Q: The target is a CENP-V/GFA domain-containing protein from Alphaproteobacteria: MSTRPIHEGGCLCGQVRYSFAGDPLLVAVCHCRNCQKQSGAPFSLVGAVADADYAESGETRVFVDHGESGAAVDRHFCPQCGSPIRSMAAALPGLTIVKMGTLDRPDQWPPVLEAYCDSAAQWMPALAQQRFPRSNIEA

The starting nanobody is: EVQLVESGGGLVQPGRSLTLSCAASGFTIEHVVLGWYRQAPGKQRELVAAISRGSTVYADSVKGRFTISRDNAKNSIYLQMNSLRPEDTALYYCAAILIADDGYHYWGQGTQVTVSS

Structure prediction before any mutation:
Amino acid sequence: MSTRPIHEGGCLCGQVRYSFAGDPLLVAVCHCRNCQKQSGAPFSLVGAVADADYAESGETRVFVDHGESGAAVDRHFCPQCGSPIRSMAAALPGLTIVKMGTLDRPDQWPPVLEAYCDSAAQWMPALAQQRFPRSNIEA
Amino acid sequence: EVQLVESGGGLVQPGRSLTLSCAASGFTIEHVVLGWYRQAPGKQRELVAAISRGSTVYADSVKGRFTISRDNAKNSIYLQMNSLRPEDTALYYCAAILIADDGYHYWGQGTQVTVSS
Repeated sequence: MSTRPIHEGGCLCGQVRYSFAGDPLLVAVCHCRNCQKQSGAPFSLVGAVADADYAESGETRVFVDHGESGAAVDRHFCPQCGSPIRSMAAALPGLTIVKMGTLDRPDQWPPVLEAYCDSAAQWMPALAQQRFPRSNIEA
Repeated sequence: EVQLVESGGGLVQPGRSLTLSCAASGFTIEHVVLGWYRQAPGKQRELVAAISRGSTVYADSVKGRFTISRDNAKNSIYLQMNSLRPEDTALYYCAAILIADDGYHYWGQGTQVTVSS
């Protein structure tokens, strides 16, 4: 039986804990305005994992948001301490978008791209070589 | 414009194999998460497999039987489906997936796979 490494994280107060197996599909910086407001930082660091590889205990509360594309985004956060944990996008069934800053070891995967750089704070240095004005899928 | 075109579906007997292809145009796939979803009659669309530059994921129901791969030079991804079962019968969709926080994706039109005697 093959086992993939398990990565763990959680909210500031500890009542939400999660784990996921294996490497995330992608780790990215998102500079969109909703990510800025939701994270309280000039960007959000996000990583995509399969729902099947993700497990969580504790209680999250959901803020139903809409992304810059207009699609629904369910933003899960700890109701006790406010930590953002994950987003569940209606456009991405089967994937959990983890707020990677909540990992117990948050420095394992540097971002490989930056999205919505048109919204980035003007004083931000580049954090990844692949940078996109908006989405990484643009016509 | 962004387009994803699936091909390779068909009618096959249980235990046989098929390879699905998805050709992308209007963007370069190298820095994009791409995946295969499927939808059986009366069921919700489910993720089958996804591939990024450095990682793959699979639904538990297909692990060990299906393999996702990509060819950056042809701007395409593939799904090799071995040991097909009747429960794999579905319309298979290629998807290009934006992994920014607000989530977004493009769908192809789908290719039908039918597994029956």

A: Every structure and every effect on binding here is computed, not measured.

Q: With each chain numbered sequentially, gain, loss or no change from the binder mutations p.Gly26Gln/p.His31Ser/p.Val33Met?

A: A predicted loss, so the start remains our reference. Ser31 gives up histidine's hydrogen bonds to target Gln130 and Asn136. Met33 adds target Ala48, while Gln26 finds no steady partner. Losing histidine may be the cost, but it isn't tested alone.

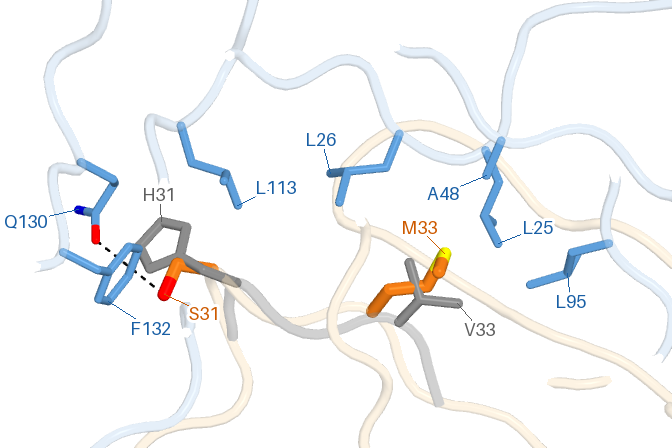
Mutations p.His31Ser/p.Val33Met near target Leu25, Leu26 and Gln130, with old side chains gray, new ones orange and target residues blue. In every panel, a dashed line is a polar contact in that particular model; the text follows the consensus of the predictions, so the two can differ.

Q: Briefly: p.Asp102Gly/p.Tyr104Ser and binding?

A: Essentially no predicted effect, and the reference stays. Asp102's hydrogen bonds to target Glu68 and Tyr116 disappear, as does Tyr104's packing against target Ser69. Binder Ile99 gains target Leu92, which may help compensate.

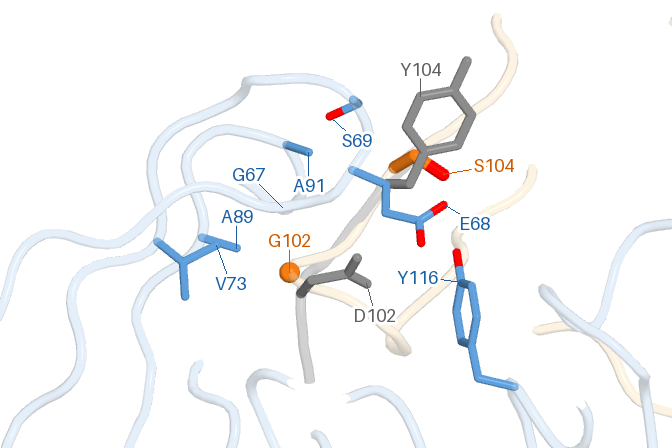
Mutations p.Asp102Gly/p.Tyr104Ser near target Glu68, Ser69 and Tyr116.

Q: If p.Ala100Thr/p.Asp101Gly were made, would binding suffer?

A: No, it's predicted to improve, and this becomes the reference. Thr100 keeps target Cys30 and trades Tyr116 for Ala115. Gly101 surrenders aspartate's salt bridges to target Arg75 and Lys99, but binder Ile99 now reaches target Val46 and Gly47. Perhaps a more flexible CDR3 loop seats that hydrophobic side chain better.

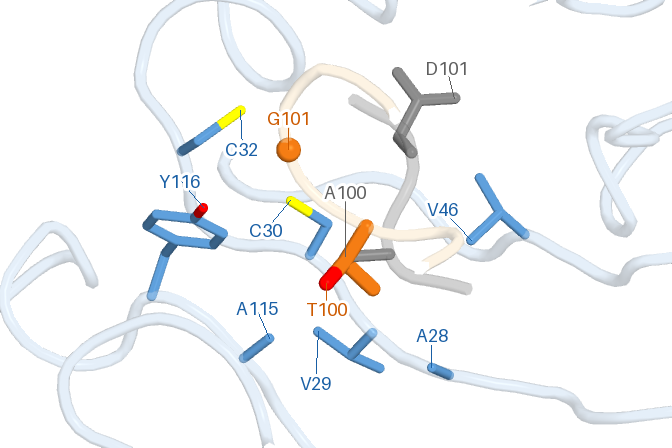
Mutations p.Ala100Thr/p.Asp101Gly near target Cys30, Val46 and Ala115, with the old binder overlaid on the new pose.

Q: How's binding affected by p.Phe27Val/p.Tyr106Val?

A: Negatively, in the prediction, so neither is kept. Both aromatic rings rest against target Ile137, whereas Val27 has no steady contact and Val106 only grazes it. Valine is probably too short to cover this hydrophobic residue.

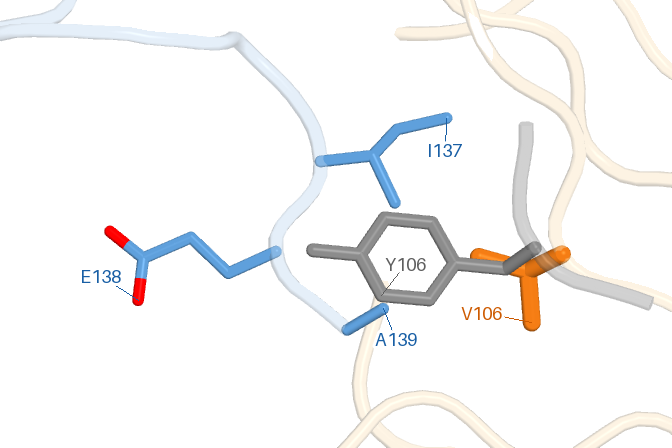
Mutation p.Tyr106Val near target Ile137.

Q: Assume p.Ile97Leu were introduced. Is binding predicted to drop?

A: No, it's predicted to rise, and Leu97 joins the reference. Isoleucine touches target Leu92 and Leu95, while leucine here holds only Leu92, so the contacts don't explain the gain. Branching farther from the backbone may simply fit more comfortably.

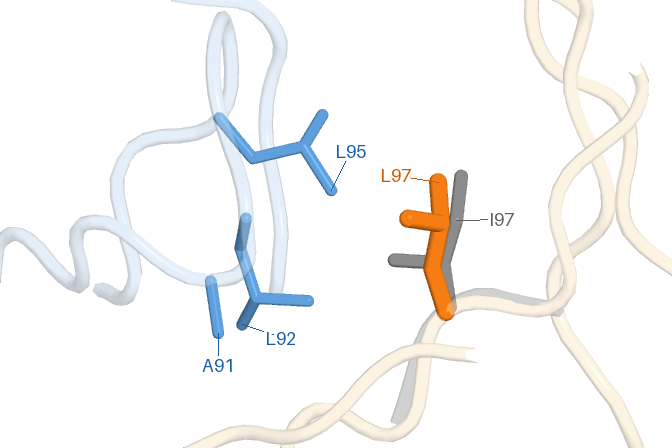
Mutation p.Ile97Leu near target Leu92 and Leu95.

Q: Can p.Val33Ala/p.Leu98Tyr/p.Asp102Glu be regarded as beneficial?

A: No, it's predicted to be strongly detrimental and is dropped. Ala33 loses target Leu26, and Tyr98 leaves target Ile137 for Ser135 and Asn136. Glu102 lies against target Tyr116, without aspartate's salt bridge to Arg75 or hydrogen bond to Asn34. Any of these could contribute.

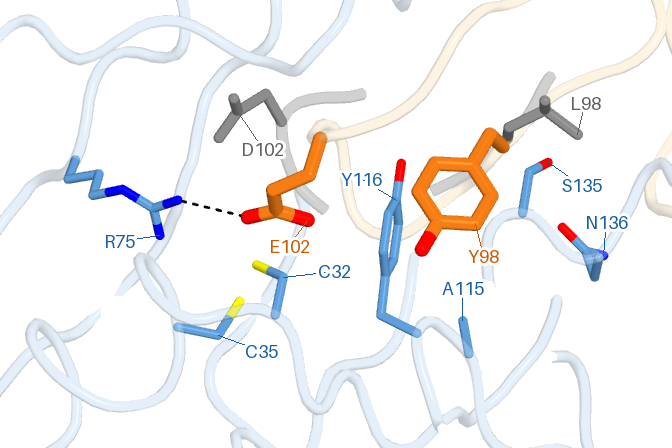
Mutations p.Leu98Tyr/p.Asp102Glu near target Arg75, Tyr116, Ser135 and Asn136.

Q: Gain, loss or no change from p.Ala96Met/p.Gly101Ile?

A: A large predicted loss, leaving the reference unchanged. Met96 makes fuller contact with target Ile137, and Ile101 reaches target Val73. However, binder His31 loses its hydrogen bond to target Asn136, and binder Ile99 leaves target Leu92. The added bulk may displace existing contacts.

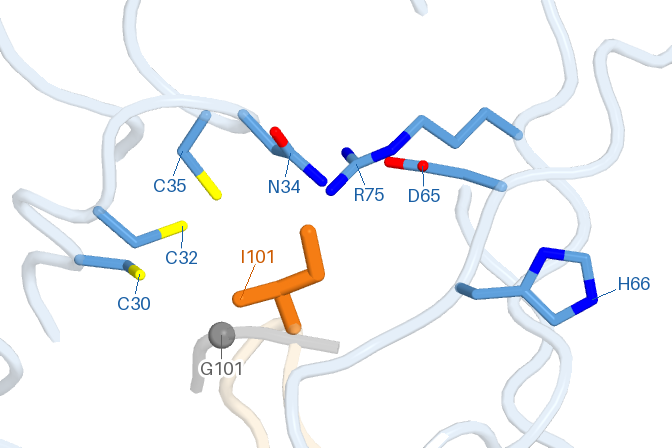
Mutation p.Gly101Ile near target Cys30, Cys32 and Arg75.

Q: Briefly: p.Asp102Gly/p.Tyr104Ser/p.His105Ser and binding?

A: Predicted binding improves, and all three enter the reference. Gly102 loses the salt bridge to target Arg75 and Ser104 only brushes the surface, while Ser105 preserves the hydrogen bond to target Ala91's backbone. Binder Gly103 gains a backbone hydrogen bond to target Ser69, and binder Trp107 meets target Pro93. Smaller residues may let the loop settle closer. The first two mutations are neutral in round two, but on a different reference, so Ser105 can't take sole credit.

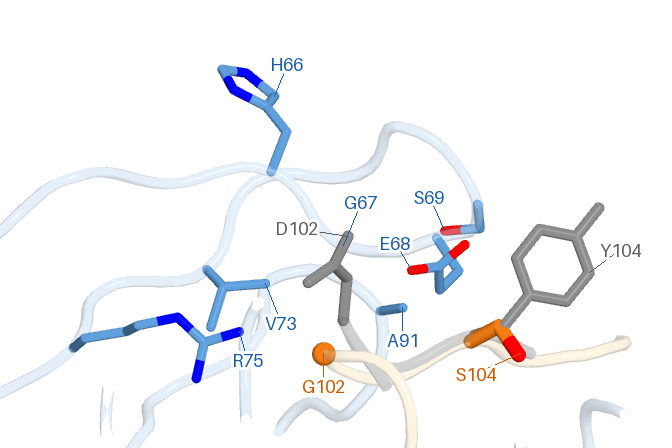
Mutations p.Asp102Gly/p.Tyr104Ser near target Ser69, Arg75 and Ala91.

Q: If p.Ala50Arg/p.Ser52Gly/p.Ser55Thr were made, would binding suffer?

A: Yes, predicted binding suffers badly, so the reference stands. All three original residues touch target Leu25, and only Thr55 still does so firmly. Gly52 loses serine's hydrogen bond there. Arg50 bonds to the backbone of target Pro93 and Gly94, possibly displacing binder Tyr37, which loses its hold on that proline.

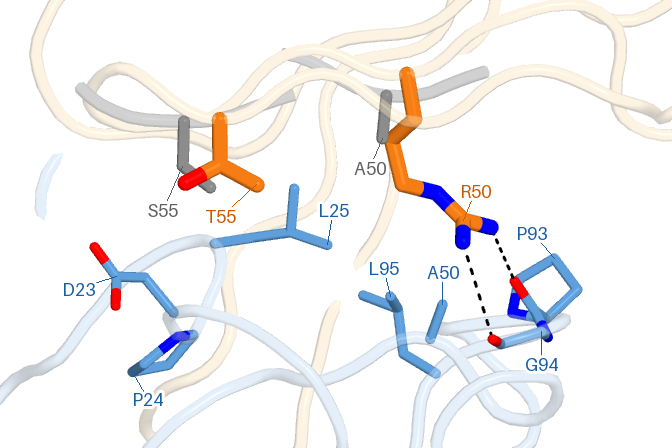
Mutations p.Ala50Arg/p.Ser55Thr near target Leu25, Pro93 and Gly94.

Q: How's binding affected by p.Val32Leu/p.Ile51Met/p.Leu97Trp?

A: Very negatively, as modelled, and none is kept. Leu32 adds packing against target Asn136 and Ile137, and position 51 stays peripheral. Trp97 touches target Leu92 and Leu95, as leucine does in this reference, but binder Leu47 and Ser105 lose packing. The large ring may crowd the site.

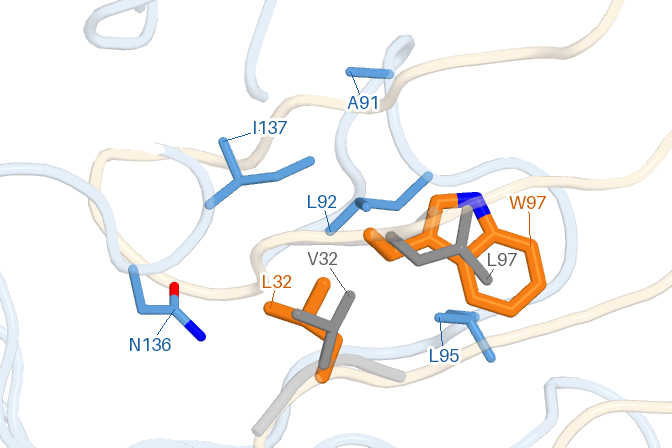
Mutations p.Val32Leu/p.Leu97Trp near target Leu92, Leu95 and Ile137.

Q: Assume p.Val32Thr/p.Gly101Trp were introduced. Is binding predicted to drop?

A: Yes, it's predicted to drop, so the reference holds. Thr32, like valine, only skims the target. Trp101 keeps glycine's backbone bond to target Glu68 and spreads over Cys32, Gly67 and Tyr116, yet binder Gly103 loses its bond to target Ser69. Flexibility at 101 may matter more than added contact.

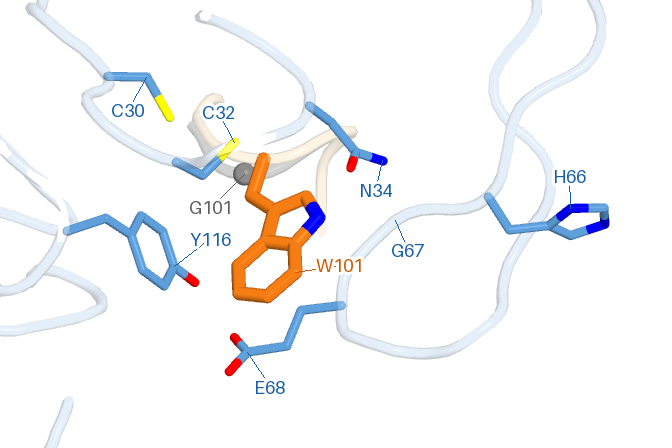
Mutation p.Gly101Trp near target Cys32, Glu68 and Tyr116.

Q: Can p.Val57Ala/p.Leu98Val/p.Thr100Leu be regarded as beneficial?

A: No, it's predicted to be inconsequential and isn't adopted. Ala57 loosens contact with target Leu25 and Ala50, while Val98 retains target Ile137. Leu100 trades target Tyr116 for Ala28, and binder Ile99 loses target Val46 and Gly47. Gains and losses may roughly cancel.

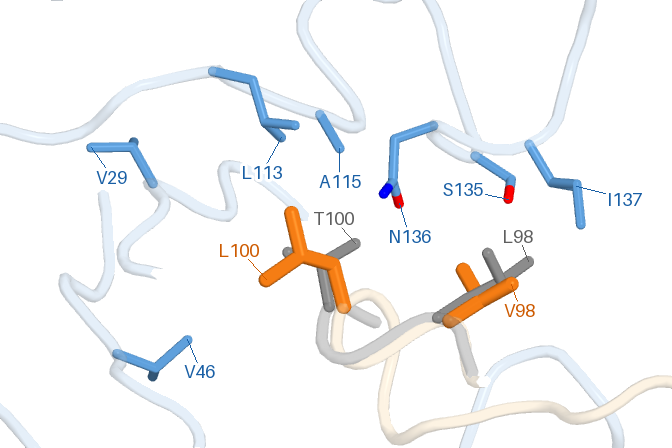
Mutations p.Leu98Val/p.Thr100Leu near target Val46, Ala115 and Ile137.

Q: Gain, loss or no change from p.Thr100Met?

A: No real predicted change, so Thr100 stays. Methionine keeps threonine's partners and adds target Ala28, Val46, Leu113 and Asn136, while binder Ile99 loses target Gly47. There seems to be room here, but little reward for filling it.

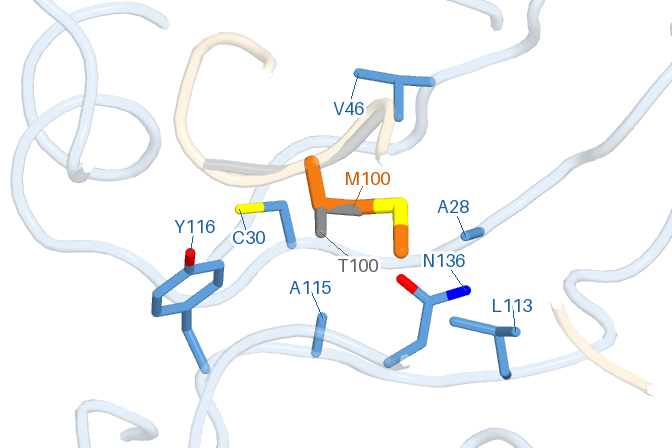
Mutation p.Thr100Met near target Ala28, Cys30, Val46 and Leu113.

Q: Briefly: p.Val57Ile/p.Leu97Lys/p.Ser105Thr and binding?

A: Predicted binding is greatly impaired, and the set is discarded. Ile57 loses target Leu25, and Thr105 keeps the hydrogen bond to target Ala91 but not the packing. Lys97 bonds to target Pro93's backbone while binder Tyr37 loses that partner. A charge between target Leu92 and Leu95 is plausibly costly, though not isolated here.

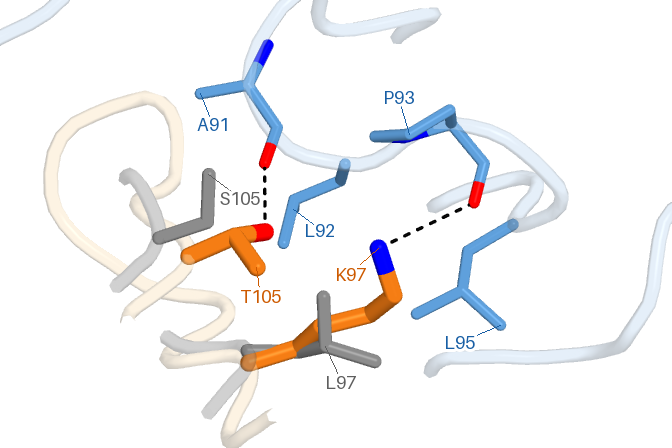
Mutations p.Leu97Lys/p.Ser105Thr near target Ala91, Leu92, Pro93 and Leu95.

Q: If p.Val32Leu/p.Ser104Asn were made, would binding suffer?

A: No, it's expected to hold steady, and the reference stays. Glancing contacts become firmer, Leu32 with target Asn136 and Asn104 with target Ser69. Since Leu32 is tolerated here, round ten's loss more likely involves Trp97 or Met51.

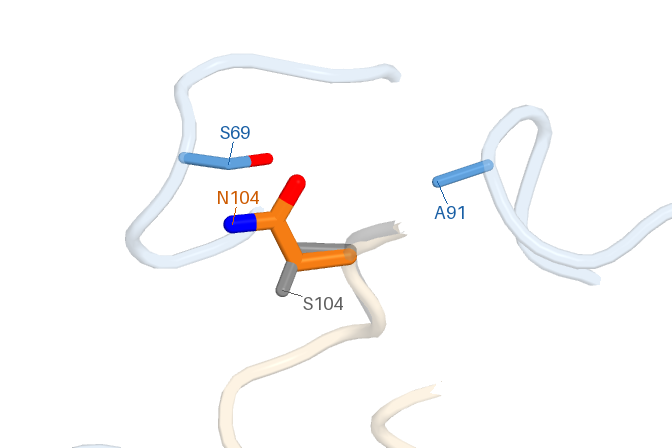
Mutation p.Ser104Asn near target Ser69 and Ala91.

Q: Which design comes out best overall?

A: The one carrying p.Ile97Leu/p.Ala100Thr/p.Asp101Gly/p.Asp102Gly/p.Tyr104Ser/p.His105Ser. It is predicted to bind far better than the start, with a confidently modelled interface.

Its sequence is: EVQLVESGGGLVQPGRSLTLSCAASGFTIEHVVLGWYRQAPGKQRELVAAISRGSTVYADSVKGRFTISRDNAKNSIYLQMNSLRPEDTALYYCAALLITGGGSSYWGQGTQVTVSS

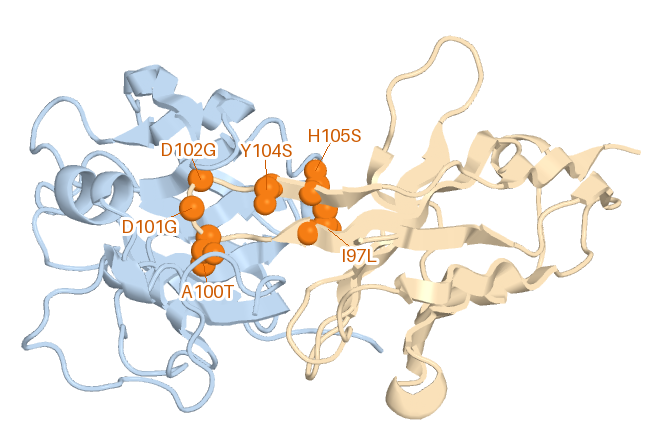
The final complex, with the target pale blue, the binder pale orange and side chains that differ from the start as orange spheres.

Q: What does this target want from a binder?

A: The predictions favor a CDR3 with aliphatic anchors followed by small residues. Binder Leu97 covers target Leu92 and Leu95, and binder Ile99 sits among target Leu26, Val46 and Ala48. Position 100 tolerates threonine, leucine or methionine. Glycines at 101 to 103 offer backbone hydrogen bonds to target Glu68 and Ser69, with serines following at 104 and 105.

Around that loop, they favor keeping the binder's aromatic Phe27 and Tyr106 on target Ile137, its His31 bonded to target Gln130, its Tyr37 on target Pro93, and its compact Val33, Ala50 and Ser52 around target Leu25. Though mostly drawn from combined mutations, they argue against bulk at 101, a large ring or charge at 97, and arginine at 50.